Nanobody binder designs against a PqqD family protein

The target was a PqqD family protein from an unclassified Anderseniella.

Target sequence: MSQQNIKSDSILIRTSQLPAAELGPDDTVLLDAERGVYYGLEGPARQIWEKLGEETTLDDICNSLIKEYDVERAQCESDTRAFLGELIENGLVKVR

Starting nanobody, numbered like the target straight along the chain shown: QVQLQESGGGLVQAGGSLRLSCAASGGTFSRLIMGWFRQAPGKEREFVAASITSDSPPYYADSVRGRFTISRDNAKNTVYLEMNSLKPEDTAVYYCAAGDIPRGWGSGRHDFDFWGQGTQVTVSS

Co-folded model of the target and the binder:
């Protein structure tokens, strides 16, 4: 899946709920038992995953991230698009 | 390099109980996600139970929930699988598996990279 298919106003949501464990204040691990794999989420990745618990957009995600992290908007959008693309490719997030 | 050694398998009658152990060496045990998988002859390997951290609730496959309990002993670098109310369909080779808990930004997808050789559990009717 190309990350460039994600528009700033595309509607995004997690495809499923996975068991999760907090490793510390900024770290989460998700277990994908069906596939026998797991995912590490640190810092902004964890926040993005939490936002995806409800319908959201790339724009809304980036608005939240720039409030907490010292990152320029363009870089935030680029990094978030790349991460969302990975999640979509692994079947964890869908675009509506 | 993490090495895993299962023990405690054997033959047991239906309705019985058995406890499997998995000793880990190498690596840092508190930084490992630990799991149990099983494979019956002619079937694909399937997930049984996982302990993501000592402080988080364990997760179980629906087929074993309420009958099996996974636990850790960090002092002994050992994970256990207590199996109660065993059924013939629980017959399988049981594997202990582990994976490193990633650090750093955007850690992504990880496979369980470390596997024991397996221990046979046979449940007779």

No binding was measured for any design here: the structures and the verdicts on binding are all computed predictions.

The first design carried p.Ser56Ala, a substitution in the CDR2 loop, and it was predicted to be neutral for binding. The starting nanobody stayed on as the parent. Ser56 had rested against the target's Ala21, and the new alanine did the same. Nearby, the binder's Ser107 picked up a contact with the target's Phe83. The likely reason for the flat result is that the serine's hydroxyl had no hydrogen bond to the target, so removing it cost nothing.

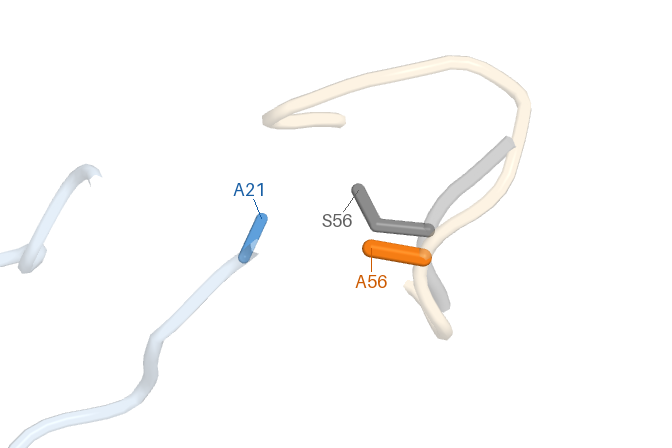
Close-up of p.Ser56Ala, with the old side chain in gray, the new one in orange and the target's Ala21 in blue. Here and below, any dashes link polar atoms that lie close in one sampled model; the description keeps to bonds found in a majority of the models.

The next design carried p.Gly108Pro, in the CDR3 loop. With this substitution, the hold of the binder on the target was predicted to tighten, and the design became the new parent. Gly108 had offered only its backbone, paired by a hydrogen bond with the backbone of the target's Gly40. Pro108 kept that pairing and added a ring that lay against the target's Tyr39, Phe83 and Glu86. Its neighbors gained too: Ser107 formed a hydrogen bond to the target's Glu86, and Arg109 formed one to Asn90. Ser56 lost its contact with Ala21. Proline is both rigid and nonpolar, which probably suited a spot lined by two aromatic residues.

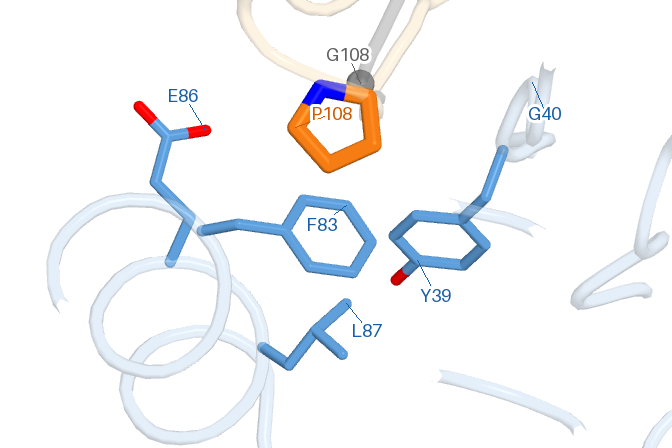
Close-up of p.Gly108Pro, with the target's Tyr39, Gly40, Phe83, Glu86 and Leu87.

Another design carried p.Arg109Glu, one position further along CDR3. The substitution was flagged as a possible affinity loss, with predicted binding worse than the parent's, so it was not kept. Arg109 had lain against the target's Val37 and Tyr39 and hydrogen-bonded to Asn90. Glu109 still touched Val37 and Tyr39, and it gained a salt bridge with the target's Arg35 and a hydrogen bond to Tyr39. The costs fell mostly next door, where Ser107 lost its hydrogen bond to Glu86 and Pro108 lost its backbone pairing with Gly40. The new salt bridge probably did not make up for those losses.

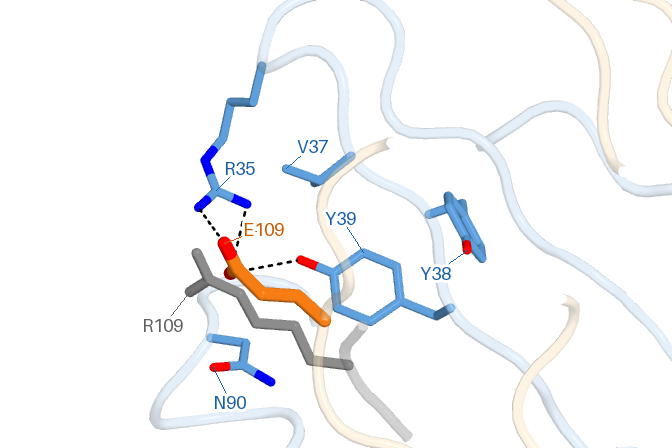
Close-up of p.Arg109Glu, with the target's Arg35, Val37, Tyr38, Tyr39 and Asn90.

p.Ser56Ala was then tried again, this time in the parent that carried Pro108. Following this substitution, the target was predicted to be bound as well as by the parent, which was left as it was. Ser56 now had only a glancing contact with the target's Ala21, and so did Ala56. With so little touching the target at this point in CDR2, there was probably little for the substitution to change.

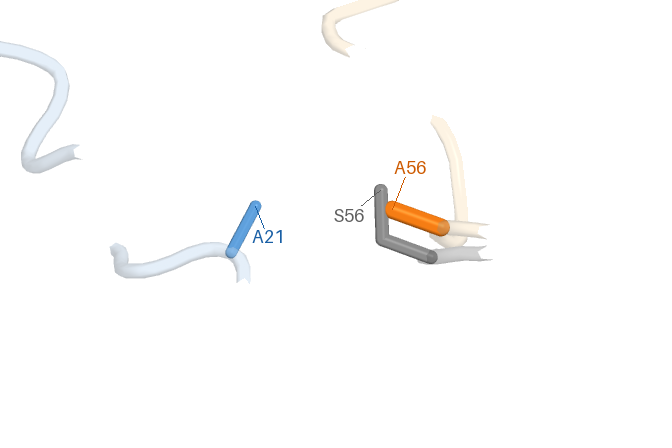
Close-up of p.Ser56Ala in the later parent, with the target's Ala21.

The following design carried p.Phe112Met, near the end of CDR3. Predicted binding deteriorated versus the parent, and the substitution was dropped. Phe112 had sat against the target's Gly36 and Tyr38. Met112 kept both contacts and added a backbone hydrogen bond with Gly36, while the binder's Arg103 gained a salt bridge with Asp27. Against that, the binder's Phe47 and Tyr59 both lost their contacts with the target's Leu31. A flexible methionine probably filled the space less well than the flat aromatic ring.

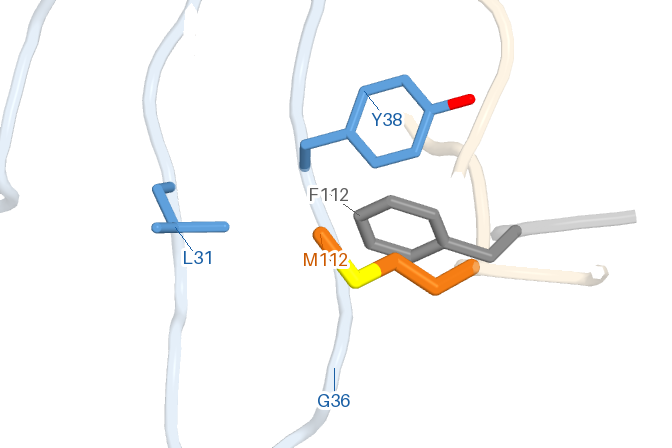
Close-up of p.Phe112Met, with the target's Leu31, Gly36 and Tyr38.

One design combined p.Ile52Val in CDR2 with p.Pro102Met and p.Ser107His in CDR3. The model estimated that the three together diminished binding, and the parent was kept. Val52 held the same contacts as Ile52, with the target's Ala21 and Val29. Pro102 had rested on Tyr38 and Gly40, whereas Met102 found no lasting contact. Ser107 had hydrogen-bonded to Glu86, but His107 only brushed against it. The lost contacts at 102 and 107 may explain the result, though this design could not say which substitution mattered.

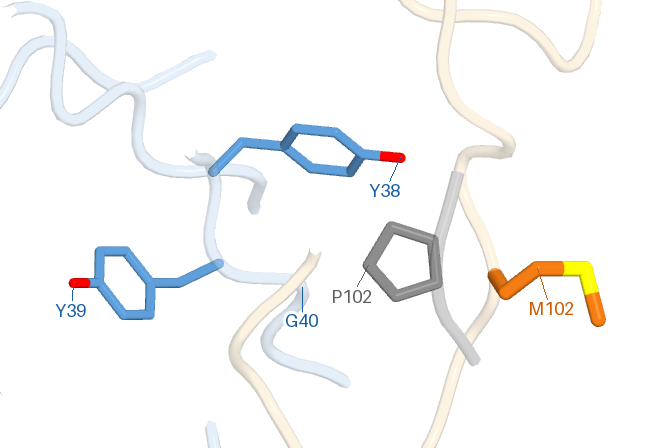
Close-up of p.Pro102Met, with the target's Tyr38, Tyr39 and Gly40.

A related design again carried p.Pro102Met and p.Ser107His, now with p.Gly106Val, all in CDR3. The set was predicted to be favorable for binding, and all three substitutions were carried forward in a new parent. This time Met102 settled against the target's Asp27, and His107 kept the hydrogen bond to Glu86 that Ser107 had made. Gly106 had touched nothing on the target, while Val106 reached Asp79. Elsewhere, the binder's Thr53 gained a contact with Leu23, Ile101 with Val29 and Trp105 with Glu42, while Pro108 lost Tyr39. Val106 is a plausible contributor, since it was the substitution absent from the previous design, but the gain belongs to the set.

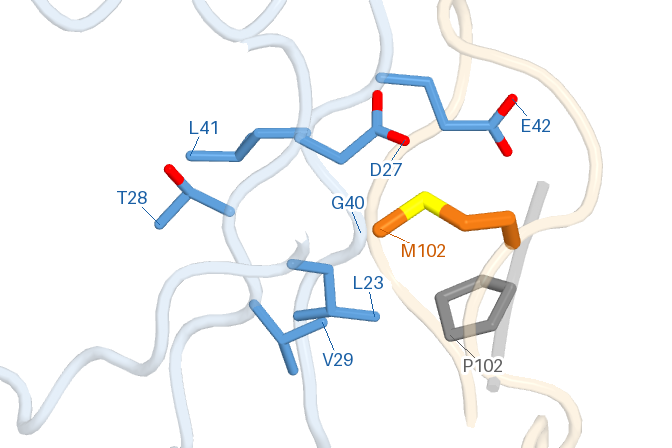
Close-up of p.Pro102Met in the second combination, with the target's Leu23, Asp27, Thr28, Val29, Gly40, Leu41 and Glu42.

The next design combined p.Tyr59Val in CDR2 with p.His107Leu and p.Arg109Tyr in CDR3. With these substitutions, the hold of the binder on the target was predicted to loosen greatly, and the parent stayed. In the parent, Tyr59 covered the target's Pro19 and Leu31, and His107 hydrogen-bonded to Glu86. Arg109 touched Val37, Tyr39 and Glu86 and made a hydrogen bond to Glu86 through its own backbone. The prediction for the new design placed the binder too unreliably for any new contacts to be read. Valine and leucine cannot form side-chain hydrogen bonds, which may have hurt, but the three effects could not be separated here.

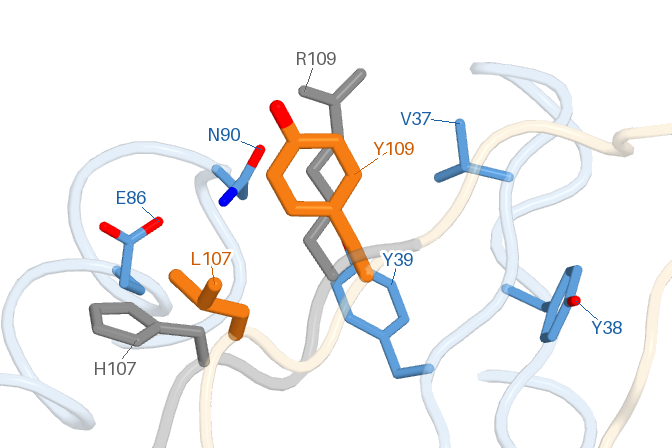
Close-up of p.Arg109Tyr and p.His107Leu, with the target's Val37, Tyr38, Tyr39, Glu86 and Asn90.

Another CDR3 combination joined p.Trp105Tyr, p.Val106Leu and p.Arg109Lys. It was flagged as a possible affinity loss, and a large one by prediction, so nothing was carried forward. Trp105 had spread over the target's Glu42, Pro44, Ala45, Ile48, Asp79 and Phe83. Tyr105 gave up Glu42 and Phe83 and gained a hydrogen bond to Thr80. Leu106 kept the contact with Asp79. Lys109 hydrogen-bonded to Asn90 but lay near the target's Arg35, which has the same charge, and the backbone hydrogen bond from position 109 to Glu86 was gone. His107 also lost its hydrogen bond to Glu86, though Pro108 regained Tyr39. The smaller ring at 105 and the crowded positive charges are both possible causes, and neither was isolated.

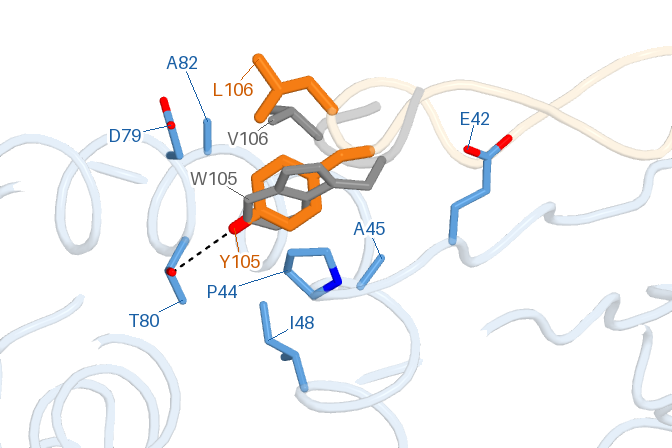
Close-up of p.Trp105Tyr and p.Val106Leu, with the target's Glu42, Pro44, Ala45, Ile48, Asp79, Thr80 and Ala82.

p.Arg109Tyr was then tried alone. Following this substitution, the target was predicted to be bound about as well as by the parent, which did not change. Tyr109 kept Arg109's contacts with the target's Val37, Tyr39 and Glu86, kept the backbone hydrogen bond to Glu86 and added a contact with Asn90. A large aromatic side chain could apparently cover the same surface as arginine. The result also suggests that the trouble in the earlier combination with Val59 and Leu107 did not come from Tyr109 by itself.

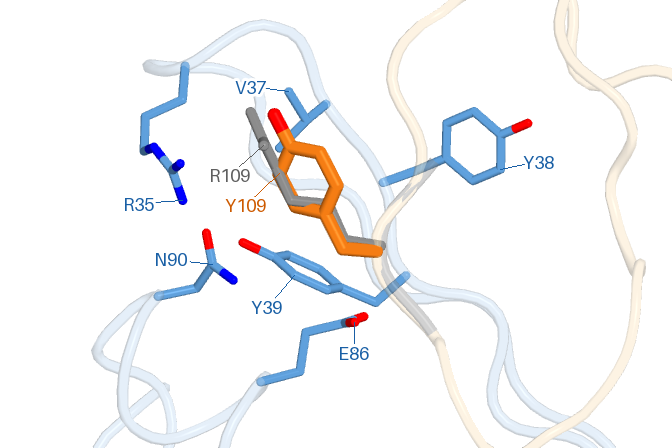
Close-up of p.Arg109Tyr, with the target's Arg35, Val37, Tyr38, Tyr39, Glu86 and Asn90.

The next design carried p.Pro108Lys. Predicted binding deteriorated sharply versus the parent, which was kept. Pro108 had paired its backbone with that of the target's Gly40 and rested on Phe83 and Glu86. With lysine there, the predicted placement of the binder was too uncertain for its contacts to be trusted. A positive charge might have been expected to suit nearby Glu86, so losing proline's rigid, nonpolar ring is the likelier problem.

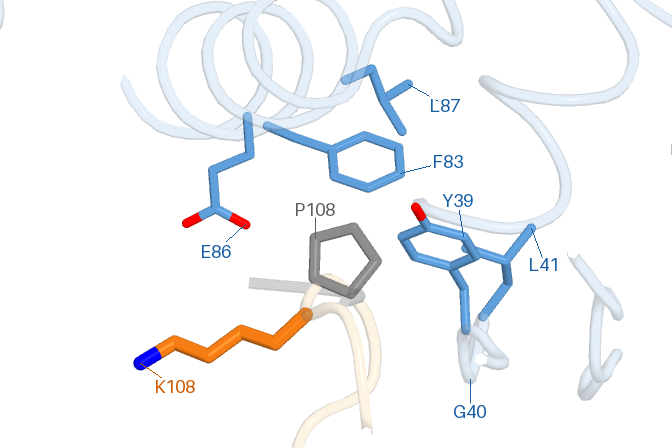
Close-up of p.Pro108Lys, with the target's Tyr39, Gly40, Leu41, Phe83, Glu86 and Leu87.

A further design carried p.Asp111Glu, late in CDR3. The model estimated that this substitution boosted binding, and the design became the new parent. Both the old aspartate and the new glutamate only grazed the target's Val37 and Tyr38. The changes appeared elsewhere: the binder's Arg103 gained a hydrogen bond to Tyr38 and Pro108 regained Tyr39, while His107 lost its hydrogen bond to Glu86. Glutamate keeps the negative charge on a slightly longer side chain, but the contacts at 111 do not themselves explain the gain.

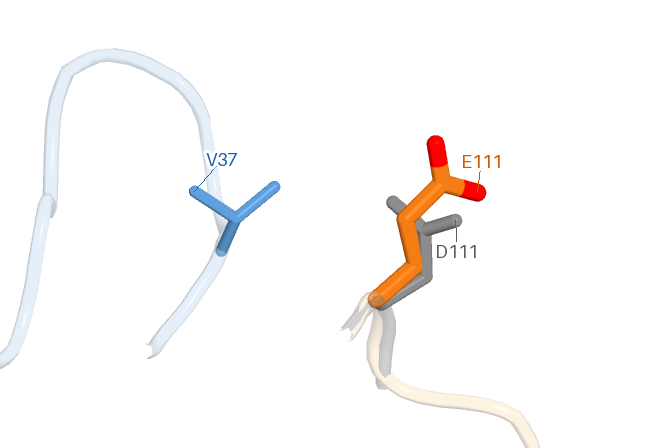
Close-up of p.Asp111Glu, with the target's Val37.

The design after that carried p.Pro108Leu. The substitution was predicted to be unfavorable for binding by a wide margin, and it was not kept. Leu108 preserved the backbone pairing with the target's Gly40 and the contacts with Tyr39 and Glu86, but exchanged Phe83 for Leu87. Trp105 gained contacts with Asp27 and Gly40, and Phe112 gained one with Leu31. Meanwhile, Thr53 lost Leu23, and Met102 lost Asp27 and Glu42. Leucine is as nonpolar as proline but far more flexible, so rigidity probably mattered here.

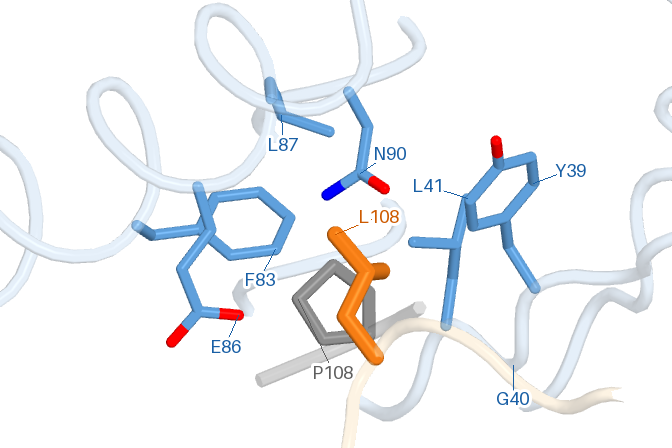
Close-up of p.Pro108Leu, with the target's Tyr39, Gly40, Leu41, Phe83, Glu86, Leu87 and Asn90.

p.Ile52Val was next tried alone in CDR2. With this substitution, the hold of the binder on the target was predicted to be essentially unchanged, and the parent stayed. Val52 kept Ile52's contacts with the target's Ala21 and Val29 and added Leu23. The binder's Tyr59 also gained contacts with Ala20 and Ala21, and its side chain hydrogen-bonded to the backbone of Ala21. Valine and isoleucine are both branched and nonpolar, which probably made them interchangeable here.

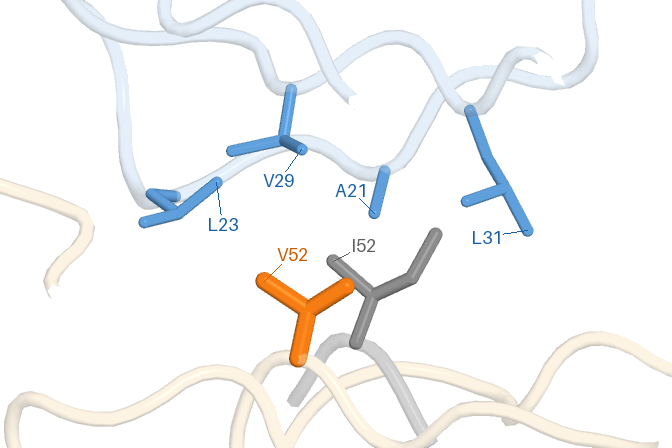
Close-up of p.Ile52Val, with the target's Ala21, Leu23, Val29 and Leu31.

Another design carried p.Met102Thr in CDR3. The substitution was flagged as a possible no-op for affinity, predicted to be about level with the parent, which was retained. Met102 had lain against the target's Asp27 and Glu42, while Thr102 made no lasting contact. In exchange, the binder's Ile33 touched Val29, and His107 regained its hydrogen bond to Glu86. Methionine's contacts were with two acidic residues, which offer a nonpolar side chain little, so their loss probably cost little.

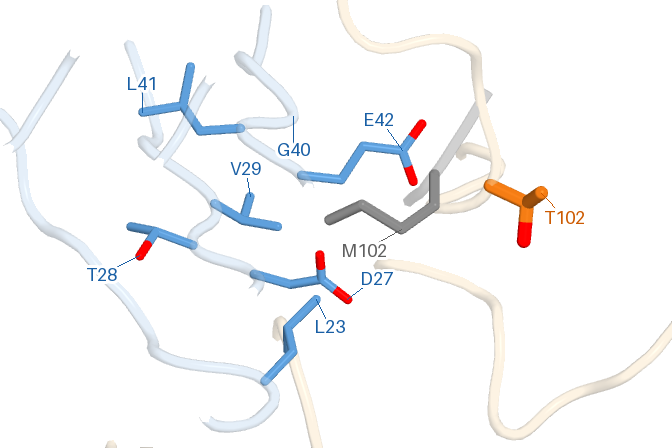
Close-up of p.Met102Thr, with the target's Leu23, Asp27, Thr28, Val29, Gly40, Leu41 and Glu42.

One more design carried p.Phe112Leu. Following this substitution, the target was predicted to be bound far worse than by the parent, and the substitution was rejected. Leu112 kept Phe112's contacts with the target's Gly36 and Tyr38 and added a backbone hydrogen bond with Gly36. The binder's Ile52 also gained Pro19, Ala20 and Leu31. However, Phe37 lost Gly36, Phe47 lost Leu31 and Thr53 lost Leu23. As with methionine, the missing aromatic ring is the likeliest cause.

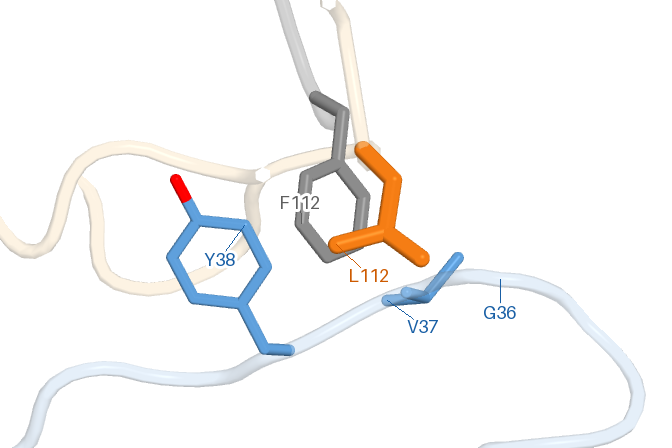
Close-up of p.Phe112Leu, with the target's Gly36, Val37 and Tyr38.

That left the Glu111 design as the overall best. It differed from the starting nanobody by p.Pro102Met, p.Gly106Val, p.Ser107His, p.Gly108Pro and p.Asp111Glu, and was predicted to bind far better, with moderate confidence in its interface.

Final sequence: QVQLQESGGGLVQAGGSLRLSCAASGGTFSRLIMGWFRQAPGKEREFVAASITSDSPPYYADSVRGRFTISRDNAKNTVYLEMNSLKPEDTAVYYCAAGDIMRGWVHPRHEFDFWGQGTQVTVSS

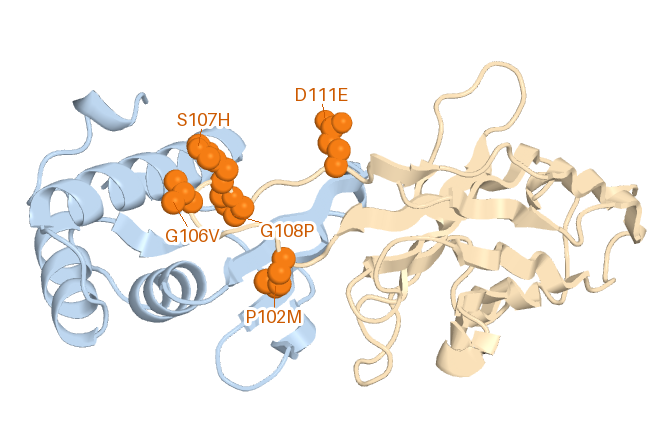
The whole final complex, with the target in pale blue, the binder in pale orange and the side chains that differ from the start as orange spheres.

Taken together, the predictions favor a CDR3 that lies along the target's strand from Gly36 to Glu42 and reaches the helices beside it. Position 108 gave the clearest lesson. It wants proline, against the target's Tyr39, Phe83 and Glu86, with its backbone paired to Gly40. Glycine was predicted to be worse, and leucine and lysine far worse. Position 112 wants phenylalanine against Gly36 and Tyr38, since methionine and leucine both fell short even though they kept those contacts.

Position 109 wants a large side chain that can cover Tyr39 and Glu86. Arginine and tyrosine were predicted to be about equal, and glutamate is best avoided. Lysine is doubtful, having been tried only alongside other substitutions. Tryptophan at 105 covers a broad patch from Glu42 to Phe83 and is worth keeping, although the case against tyrosine there rests on that same combination.

Other positions leave more room. Alanine did as well as serine at 56, valine as well as isoleucine at 52, and threonine as well as methionine at 102. Glutamate was favored over aspartate at 111, for reasons the contacts do not show. Valine at 106 and histidine at 107 came in with a favorable set, so their separate worth is unknown. Tyr59, over Pro19 and Leu31, is prudent to keep, since valine there appeared only in a combination that failed badly.

Some of the hold seems to come from the binder's backbone, through hydrogen bonds from Asp100 and His110 to Tyr38 and from Gly104 to Glu42. Ile33, Phe47 and Ile101 add nonpolar contacts. None of these six positions was varied, so their importance is inferred from the modelled contacts alone. The main things to avoid are a flexible side chain in place of Pro108 and the loss of the aromatic ring at 112. A new salt bridge or hydrogen bond is also no guarantee of better predicted binding if neighboring contacts are lost in exchange.